# Fitting a nanobody to a DUF1413 protein

How does a binder grip a surface rich in charged side chains and glycines? Water competes for every polar group, and there is little hydrophobic area to bury. A site on a DUF1413 domain-containing protein from Pseudomonadota poses this problem to a nanobody. All structures and outcomes here are computed predictions, with no affinity measurements behind them.

Target: MDQVLQSRLQKTLSERPPGLFHFPEVYGRGWSGLYIGDRVKLGNDFLRLVRQGRFEGVEDTGDKKRGGRLYRKVRGRRDRDGAG

Starting nanobody: DVQLVESGGGLVQPGGSLRLSCAASGFTFSQYPMGWFRQAPGKEREFIGAINPYNGFTYYADSEQGRFTISRDNSKNTLYLQMNSLRPEDTAVYYCAKLKYWSYSPRRLRENAYWGQGTLVTVSS

The two are predicted to dock like this:
């Protein structure tokens, strides 16, 4: 996955509210026009990058549902003091 | 073989500071999240914090507010834990961990950790 796409995904993810999502929702326009092999490759690249912590506030839930692997955008944790 | 060797533990007075080191080998250190845990006698191993391989972003346990700082030096394959304002309740064996996956869940981090041997920190007057 090239750096241009990674930067686009990071911006999209930073603007999303907390919650669950599938990768096509974040990839956005043009997803349905990709060849299936390209979708698979991009999906695997995204999983690897999320698991390495590439995208702040994003984690792999470990779950799969209809529509593929389920990811989570967590609440803005970076600057939050944790009380309970 | 993956090896994690913690060092820098010892006896320190309350209010003191201590810096722990973890020398890593047997894997590409710069590509993995790393973390610190500790285990006091008779207690479960407790998450302290983790550090991201991409930008050095850190995630700390809610209970470790402001006194501990995690850092890494990829040129030395070394993870650090700076501990300030130490208290007797900080007495524990401190463990370096190689984390398979980045997560905001201490449980998932613990479940996917490869552990070092630990270094003992004793805070006592």
């Amino acid at each position: 996955m090239d750096q241009v796409l990674q930067s686009r995904l990071q911006k999209t993810l930073s603007e999303r509210p907390p919650g669950l999502f599938h990768f096509p929702e974040v990839y956005g326009r043009g997803w349905s026009g990709l060849y299936i092999g390209d979708r698979v490759k991009l999906g695997n690249d995204f999983l690897r990058l999320v698991r390495q912590g590439r995208f702040e506030g994003v984690e792999d839930t470990g779950d799969k549902k209809r529509g593929g692997r389920l990811y989570r955008k967590v609440r803005g944790r970076r600057d939050r003091d944790g009380a309970g | 073989d993956v090896q994690l060797v913690e060092s820098g533990g010892g006896l320190v007075q309350p209010g003191g500071s201590l810096r722990l080191s973890c020398a890593a080998s047997g894997f590409t250190f710069s590509q993995y999240p790393m973390g610190w845990f500790r285990q006091a006698p008779g207690k479960e191993r407790e998450f302290i914090g983790a550090i991201n391989p991409y930008n050095g972003f850190t995630y700390y346990a809610d209970s470790e507010q402001g006194r501990f700082t995690i850092s890494r030096d990829n040129s030395k394959n070394t993870l650090y834990l700076q501990m300030n304002s130490l208290r007797p309740e900080d007495t524990a064996v401190y463990y370096c961990a190689k984390l398979k996956y980045w997560s905001y869940s201490p449980r998932r981090l613990r479940e996917n950790a490869y552990w070092g041997q630990g270094t003992l920190v004793t805070v006592s007057s």

Numbering is sequential along each chain, rather than by antibody convention. Residues are the binder's unless marked as the target's. Each variant is built from and compared with the current lead, initially the starting nanobody.

## 1. Y104K/R108T

Q: In CDR3, Y104 lies against target G57, E59 and V74, while R108 hydrogen-bonds to the backbone of target D60 and T61. What is the predicted effect of Y104K/R108T on binding?

A: Strongly negative. No reliable bound arrangement emerges. Losing these contacts is a plausible cause, though either replacement could be responsible.

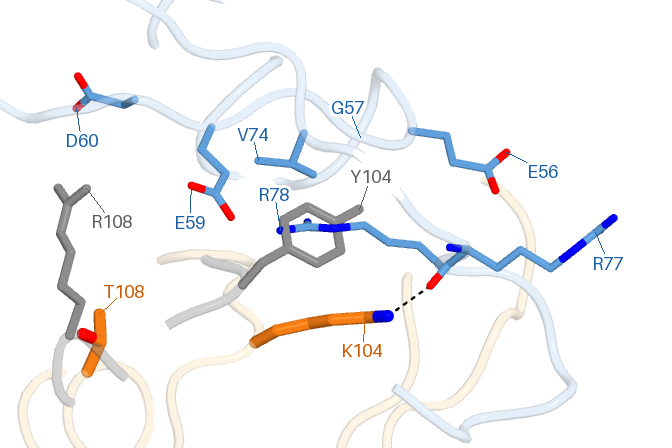
Y104K/R108T near target G57, E59 and D60, with old side chains gray, new ones orange and target residues blue. Only one of the repeated predictions is pictured each time, with dashes for its possible hydrogen bonds; only those that persist from model to model count as bonds in the text.

## 2. Y59D/Y104I

Q: CDR2's Y59 has no stable contact, while Y104 hydrogen-bonds to the target's G57 backbone. Gain, loss or no change from Y59D/Y104I?

A: Essentially no predicted change, so the current lead stays. The binder shifts, D59 forms salt bridges with target R77 and R80, and I104 meets target V74, G76, D79 and R80. The new charge pairs may offset lost hydrogen bonds, including the tyrosine's.

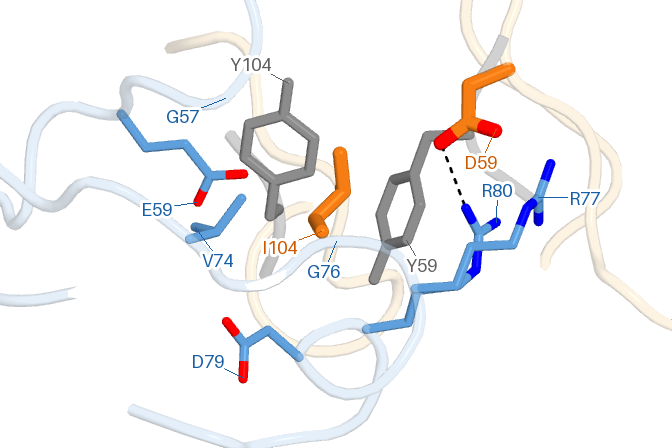
Y59D/Y104I with target G57, V74, R77 and R80.

## 3. P53M/Y54L

Q: In CDR2, P53 grazes target Q52, while Y54 hydrogen-bonds to it and covers target G53 and R54. Any binding benefit from P53M/Y54L?

A: None, it is a predicted liability. Both new side chains touch target Q52 in a shifted pose, but leucine gives up the hydrogen bond and the target G53 contact, which may explain the decline.

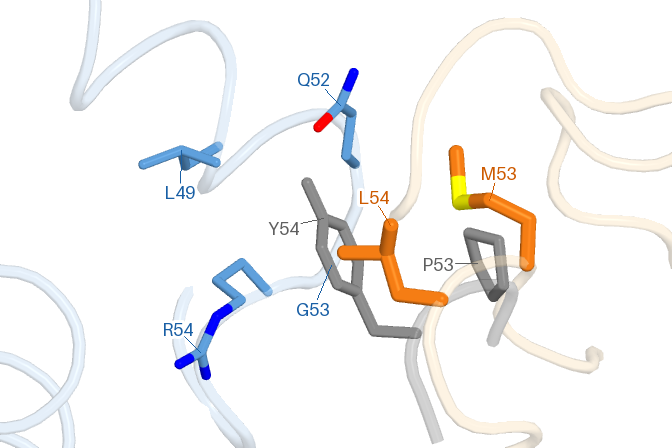
P53M/Y54L with target Q52, G53 and R54.

## 4. L99F/L109Y

Q: Neither L99 nor L109, both in CDR3, consistently touches the target. Is L99F/L109Y an upgrade over the current lead?

A: No, it is a predicted sideways move and is not kept. Neither ring engages the target, probably explaining the indifference, although the binder shifts and Y54 leaves target Q52.

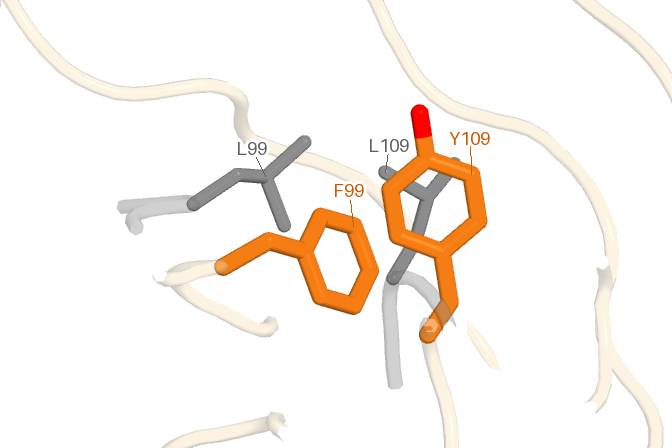
L99F/L109Y, with no target residue near enough to draw.

## 5. W102F/R110A

Q: In CDR3, W102 forms a backbone-to-backbone hydrogen bond with target R51 and rests on target G53, while R110 has no regular partner. Suppose W102F/R110A is introduced: what happens to binding?

A: It is expected to weaken greatly, and no dependable complex appears. Phenylalanine may fit poorly, or R110 may matter indirectly.

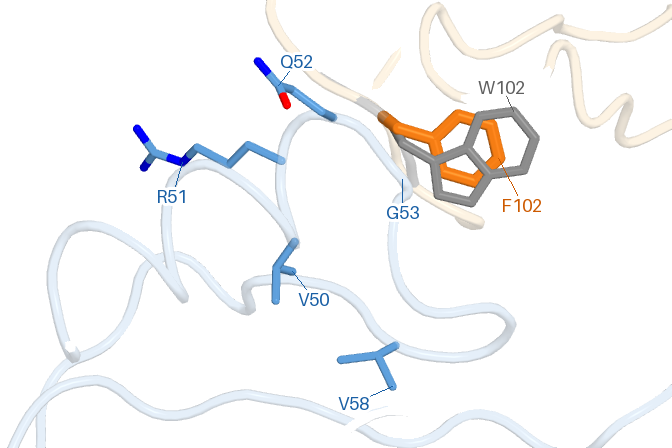
W102F with target R51 and G53.

## 6. W102Q/R108H

Q: W102 meets target R51 and G53, and R108 holds the backbone of target D60 and T61. What is the predicted effect of W102Q/R108H?

A: Negative. In a shifted pose, Q102 preserves tryptophan's contacts, but H108 only brushes target D60. Histidine's shorter reach may be the problem.

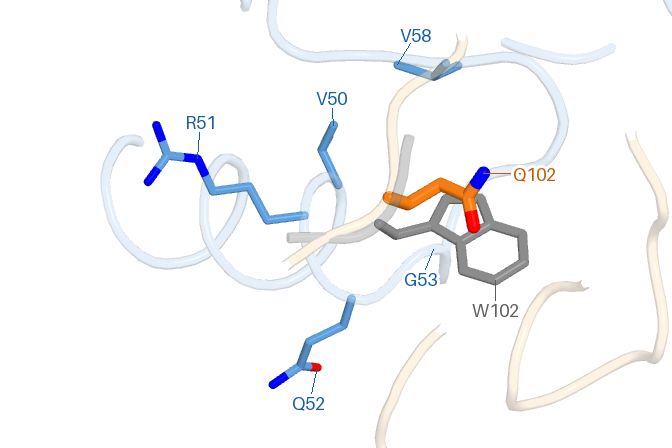
W102Q with target R51 and G53.

## 7. W102F/R110E

Q: W102 sits against target R51 and G53, whereas R110 makes no lasting contact. Gain, loss or no change from W102F/R110E?

A: A large predicted loss, without a convincing pose. Both F102 variants also remove R110, so the cause remains unresolved.

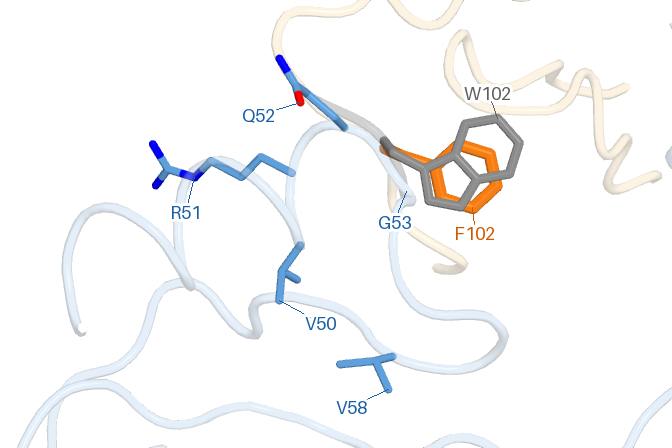
W102F with target V50, R51 and G53.

## 8. Y54W/F57N

Q: In CDR2, Y54 spans target Q52 to R54, and F57 leans on target R78. Any binding benefit from Y54W/F57N?

A: Yes, a predicted benefit, and this becomes the current lead. W54 additionally reaches target L49 and hydrogen-bonds to the target's Q52 backbone, while N57 touches target D79. As the binder shifts, Y59 contacts target R78, D62 forms a salt bridge with it, and Y104 hydrogen-bonds to target D79. Either the broader ring or the small polar neighbour could encourage this fit.

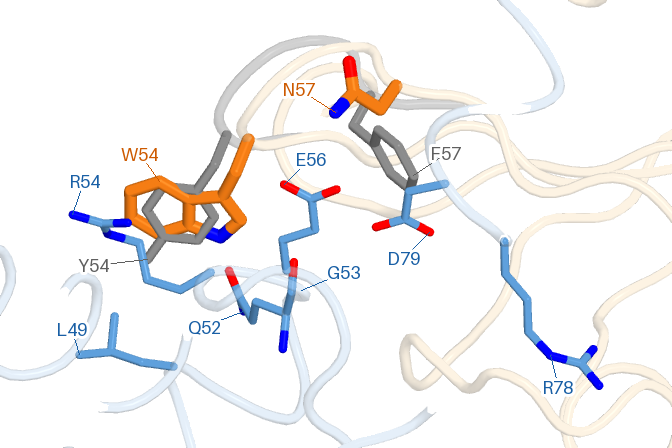
Y54W/F57N with target L49, Q52, R78 and D79.

## 9. Y101W/Y104L

Q: CDR3's Y101 hydrogen-bonds to target R51, and Y104 to target G57, E59 and D79. Is Y101W/Y104L an upgrade?

A: No, it is a steep predicted downgrade, with no trustworthy pose. Both hydroxyls disappear, which may remove useful polar anchoring.

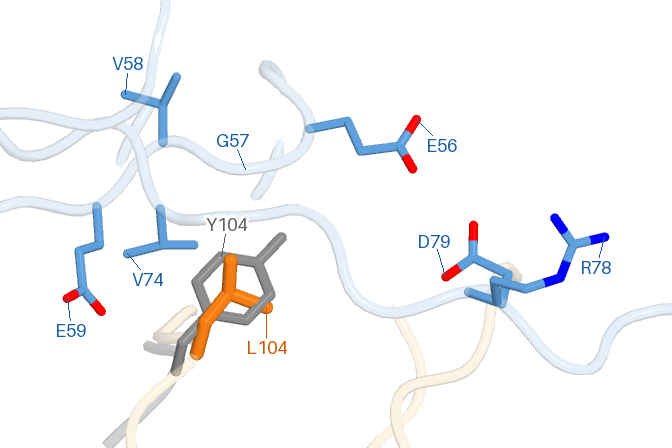
Y104L with target G57, E59, V74 and D79.

## 10. W54F/Y104R

Q: W54 covers target L49 and Q52 to R54, while Y104 nestles among target G57, E59, V74, R78 and D79. Suppose W54F/Y104R is introduced: what happens?

A: Predicted binding weakens sharply. F54 loses target L49 and the hydrogen bond. R104 pairs with target E56, but the binder moves and Y59 and D62 release target R78. The new salt bridge apparently cannot repay the lost packing.

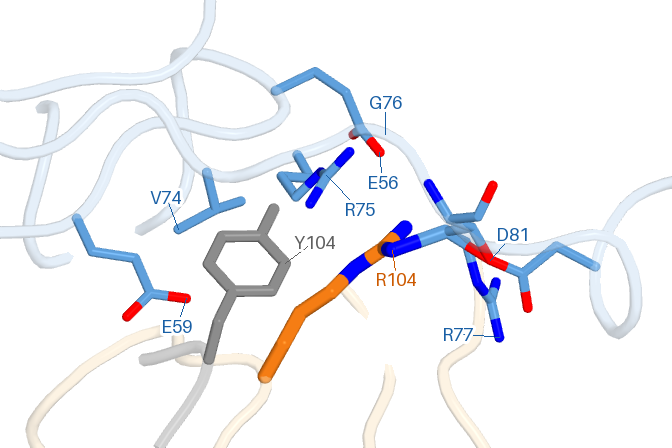
Y104R with target E56, E59 and V74.

## 11. S103T/S105D

Q: In CDR3, S103 hydrogen-bonds to target E59, which S105 skims. What is the predicted effect of S103T/S105D?

A: Negative. T103 keeps the bond, while D105 sits near target E59, where like charges may repel. Elsewhere, W54 loses target L49, and D62 trades target R78 for R77.

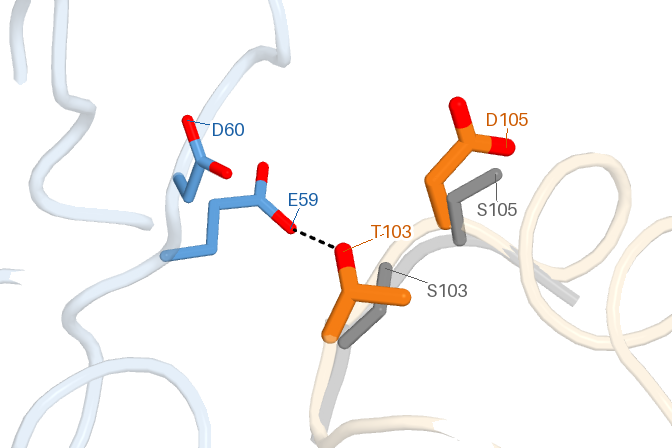
S103T/S105D with target E59 and D60.

## 12. W54Y/N57Y

Q: W54 reaches target L49 and Q52 to R54, and N57 touches target D79. Gain, loss or no change from W54Y/N57Y?

A: A predicted loss. Y54 hydrogen-bonds to target Q52 but misses target L49, while Y57 still meets target D79. Lost contacts from Y59 and D62 to target R78 may contribute.

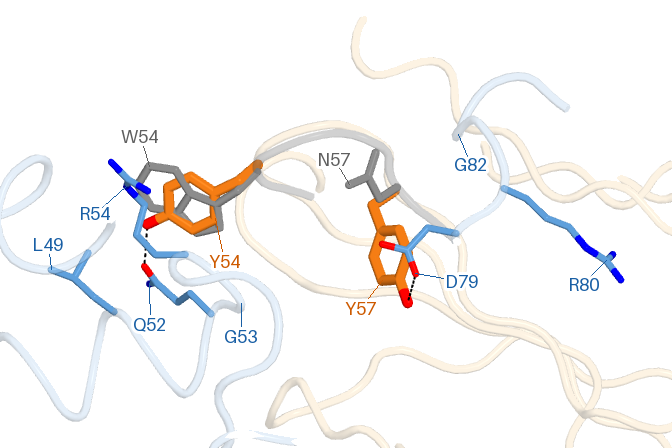
W54Y/N57Y with target L49, Q52 and D79.

## 13. Y104V/S105K

Q: Y104 bonds to target G57, E59 and D79, while S105 scarcely reaches target E59. Any binding benefit from Y104V/S105K?

A: None, it is a major predicted liability, with no credible complex. Lysine might complement the nearby acid, but valine probably cannot replace tyrosine's ring and hydroxyl unaided.

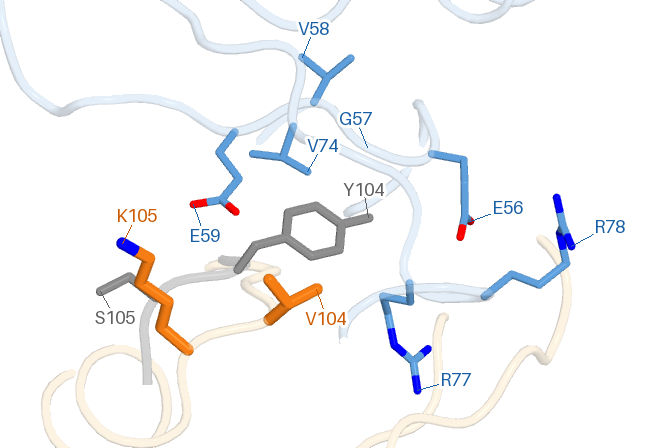
Y104V/S105K with target G57, E59 and V74.

## 14. K100V/W102N

Q: CDR3's K100 grazes target R51, and W102 contacts target R51 and G53. Is K100V/W102N an upgrade?

A: No, it is a large predicted downgrade. V100 and N102 retain those contacts, so local interactions do not explain it. Elsewhere, the binder gains hydrogen bonds to target E56 but loses contacts with target R78.

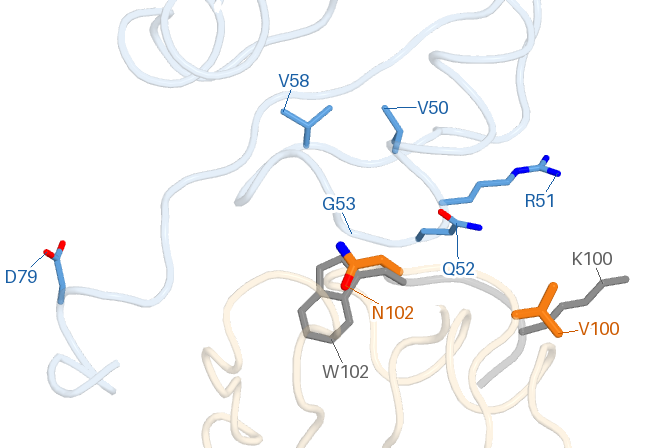
K100V/W102N with target R51 and G53.

## 15. N52Q/R108H

Q: CDR2's N52 hydrogen-bonds to the target backbone at G53, and R108 does so at D60 and T61. Suppose N52Q/R108H is introduced: what happens?

A: Binding is expected to weaken greatly. The glutamine keeps its bond, but the pose moves and H108 disengages. Both histidine variants fare worse, suggesting that arginine's reach matters.

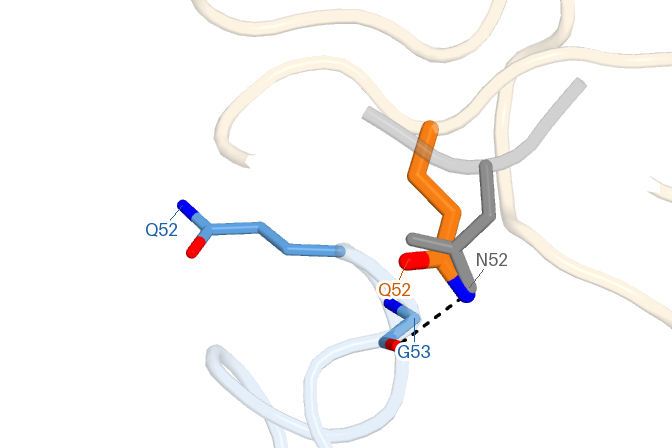
N52Q with target Q52 and G53.

## 16. Y59F/Y101W

Q: Y59 rests against target R78, and Y101 hydrogen-bonds to target R51. What is the predicted effect of Y59F/Y101W?

A: Neutral, so the current lead stays. F59 makes only glancing contact, D62 loses its salt bridge, and W101 lies against target R51 without hydrogen bonding. These hydroxyls seem dispensable, pointing toward Y104L as the trouble in variant 9.

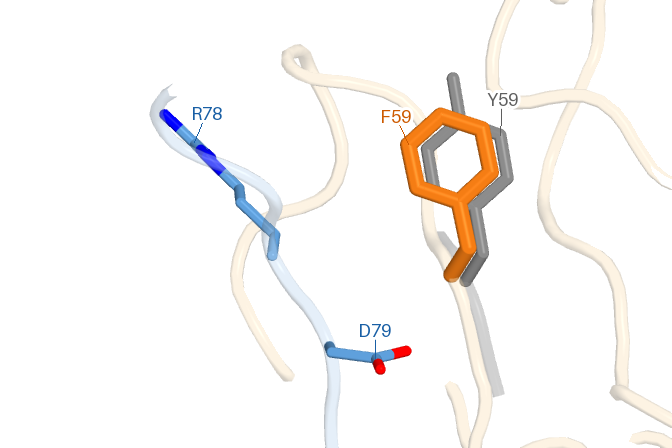
Y59F with target R78 and D79.

## 17. W54Y/W102M

Q: W54 covers target L49 and Q52 to R54, while W102 meets target R51 and G53. Gain, loss or no change from W54Y/W102M?

A: A predicted gain, making this the current lead. Y54 hydrogen-bonds to target R54, and M102 preserves tryptophan's contacts. The binder shifts off target R78, bringing N52, N55 and N57 against target E56, the first two through hydrogen bonds. Flexible, nonpolar methionine may permit this seating, although neither replacement is tested alone.

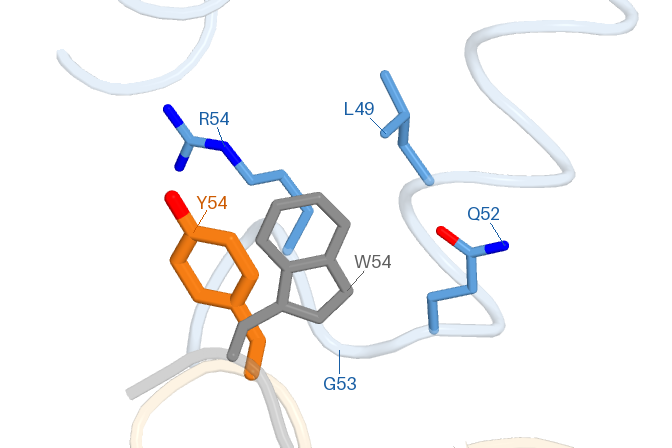
W54Y with target Q52, G53 and R54.

## 18. G56H/N57H

Q: In CDR2, G56 has no settled contact, and N57 touches target E56. Any binding benefit from G56H/N57H?

A: None, it is a predicted liability. H56 brushes target A83 and H57 still meets target E56, but hydrogen bonds from N52 to target E56 and Y60 to target R80 disappear. Added bulk may disturb the loop's fit.

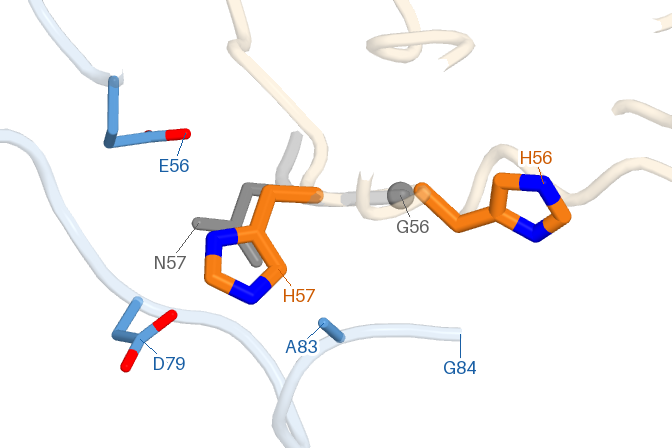
G56H/N57H with target E56, D79 and A83.

## What this target wants

Variant 17 is the best overall: DVQLVESGGGLVQPGGSLRLSCAASGFTFSQYPMGWFRQAPGKEREFIGAINPYNGNTYYADSEQGRFTISRDNSKNTLYLQMNSLRPEDTAVYYCAKLKYMSYSPRRLRENAYWGQGTLVTVSS

Position 54 has returned to tyrosine, leaving F57N/W102M as the net change. Predicted binding is far better than at the start, with moderate confidence in the interface.

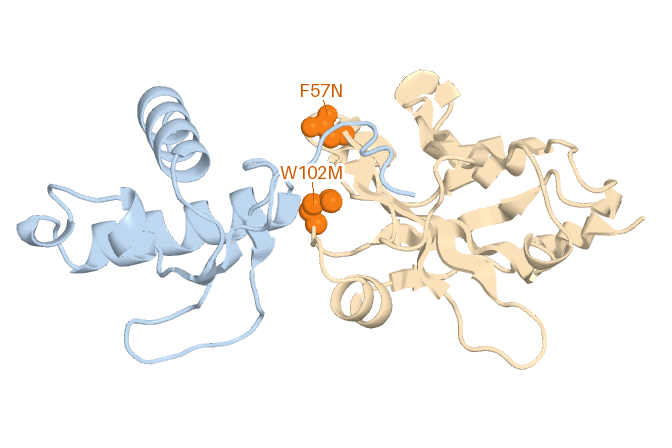
The final complex, with the target pale blue, the binder pale orange and side chains that differ from the start as orange spheres.

In CDR3, the predictions favor side chains that reach exposed target backbone: tyrosine at 104 for target G57, and arginine at 108 for target D60 and T61, with a salt bridge to that aspartate. They also favor an aromatic at 101 against target R51, methionine at 102 over target G53, and serines at 103 and 105 beside target E59.

In CDR2, they favor tyrosine or tryptophan at 54, depending on the accompanying replacements, and asparagines at 52, 55 and 57 around target E56. Framework residues Y60, E64, F68 and T69 hold target R80.

Since replacements come in pairs, the cautions are inferences: avoid shortening R108, replacing Y104 without compensating contacts, placing an acid at 105, or crowding 56 and 57. Variants with a polar amide at 102, or phenylalanine there alongside loss of R110, are also predicted to bind less well.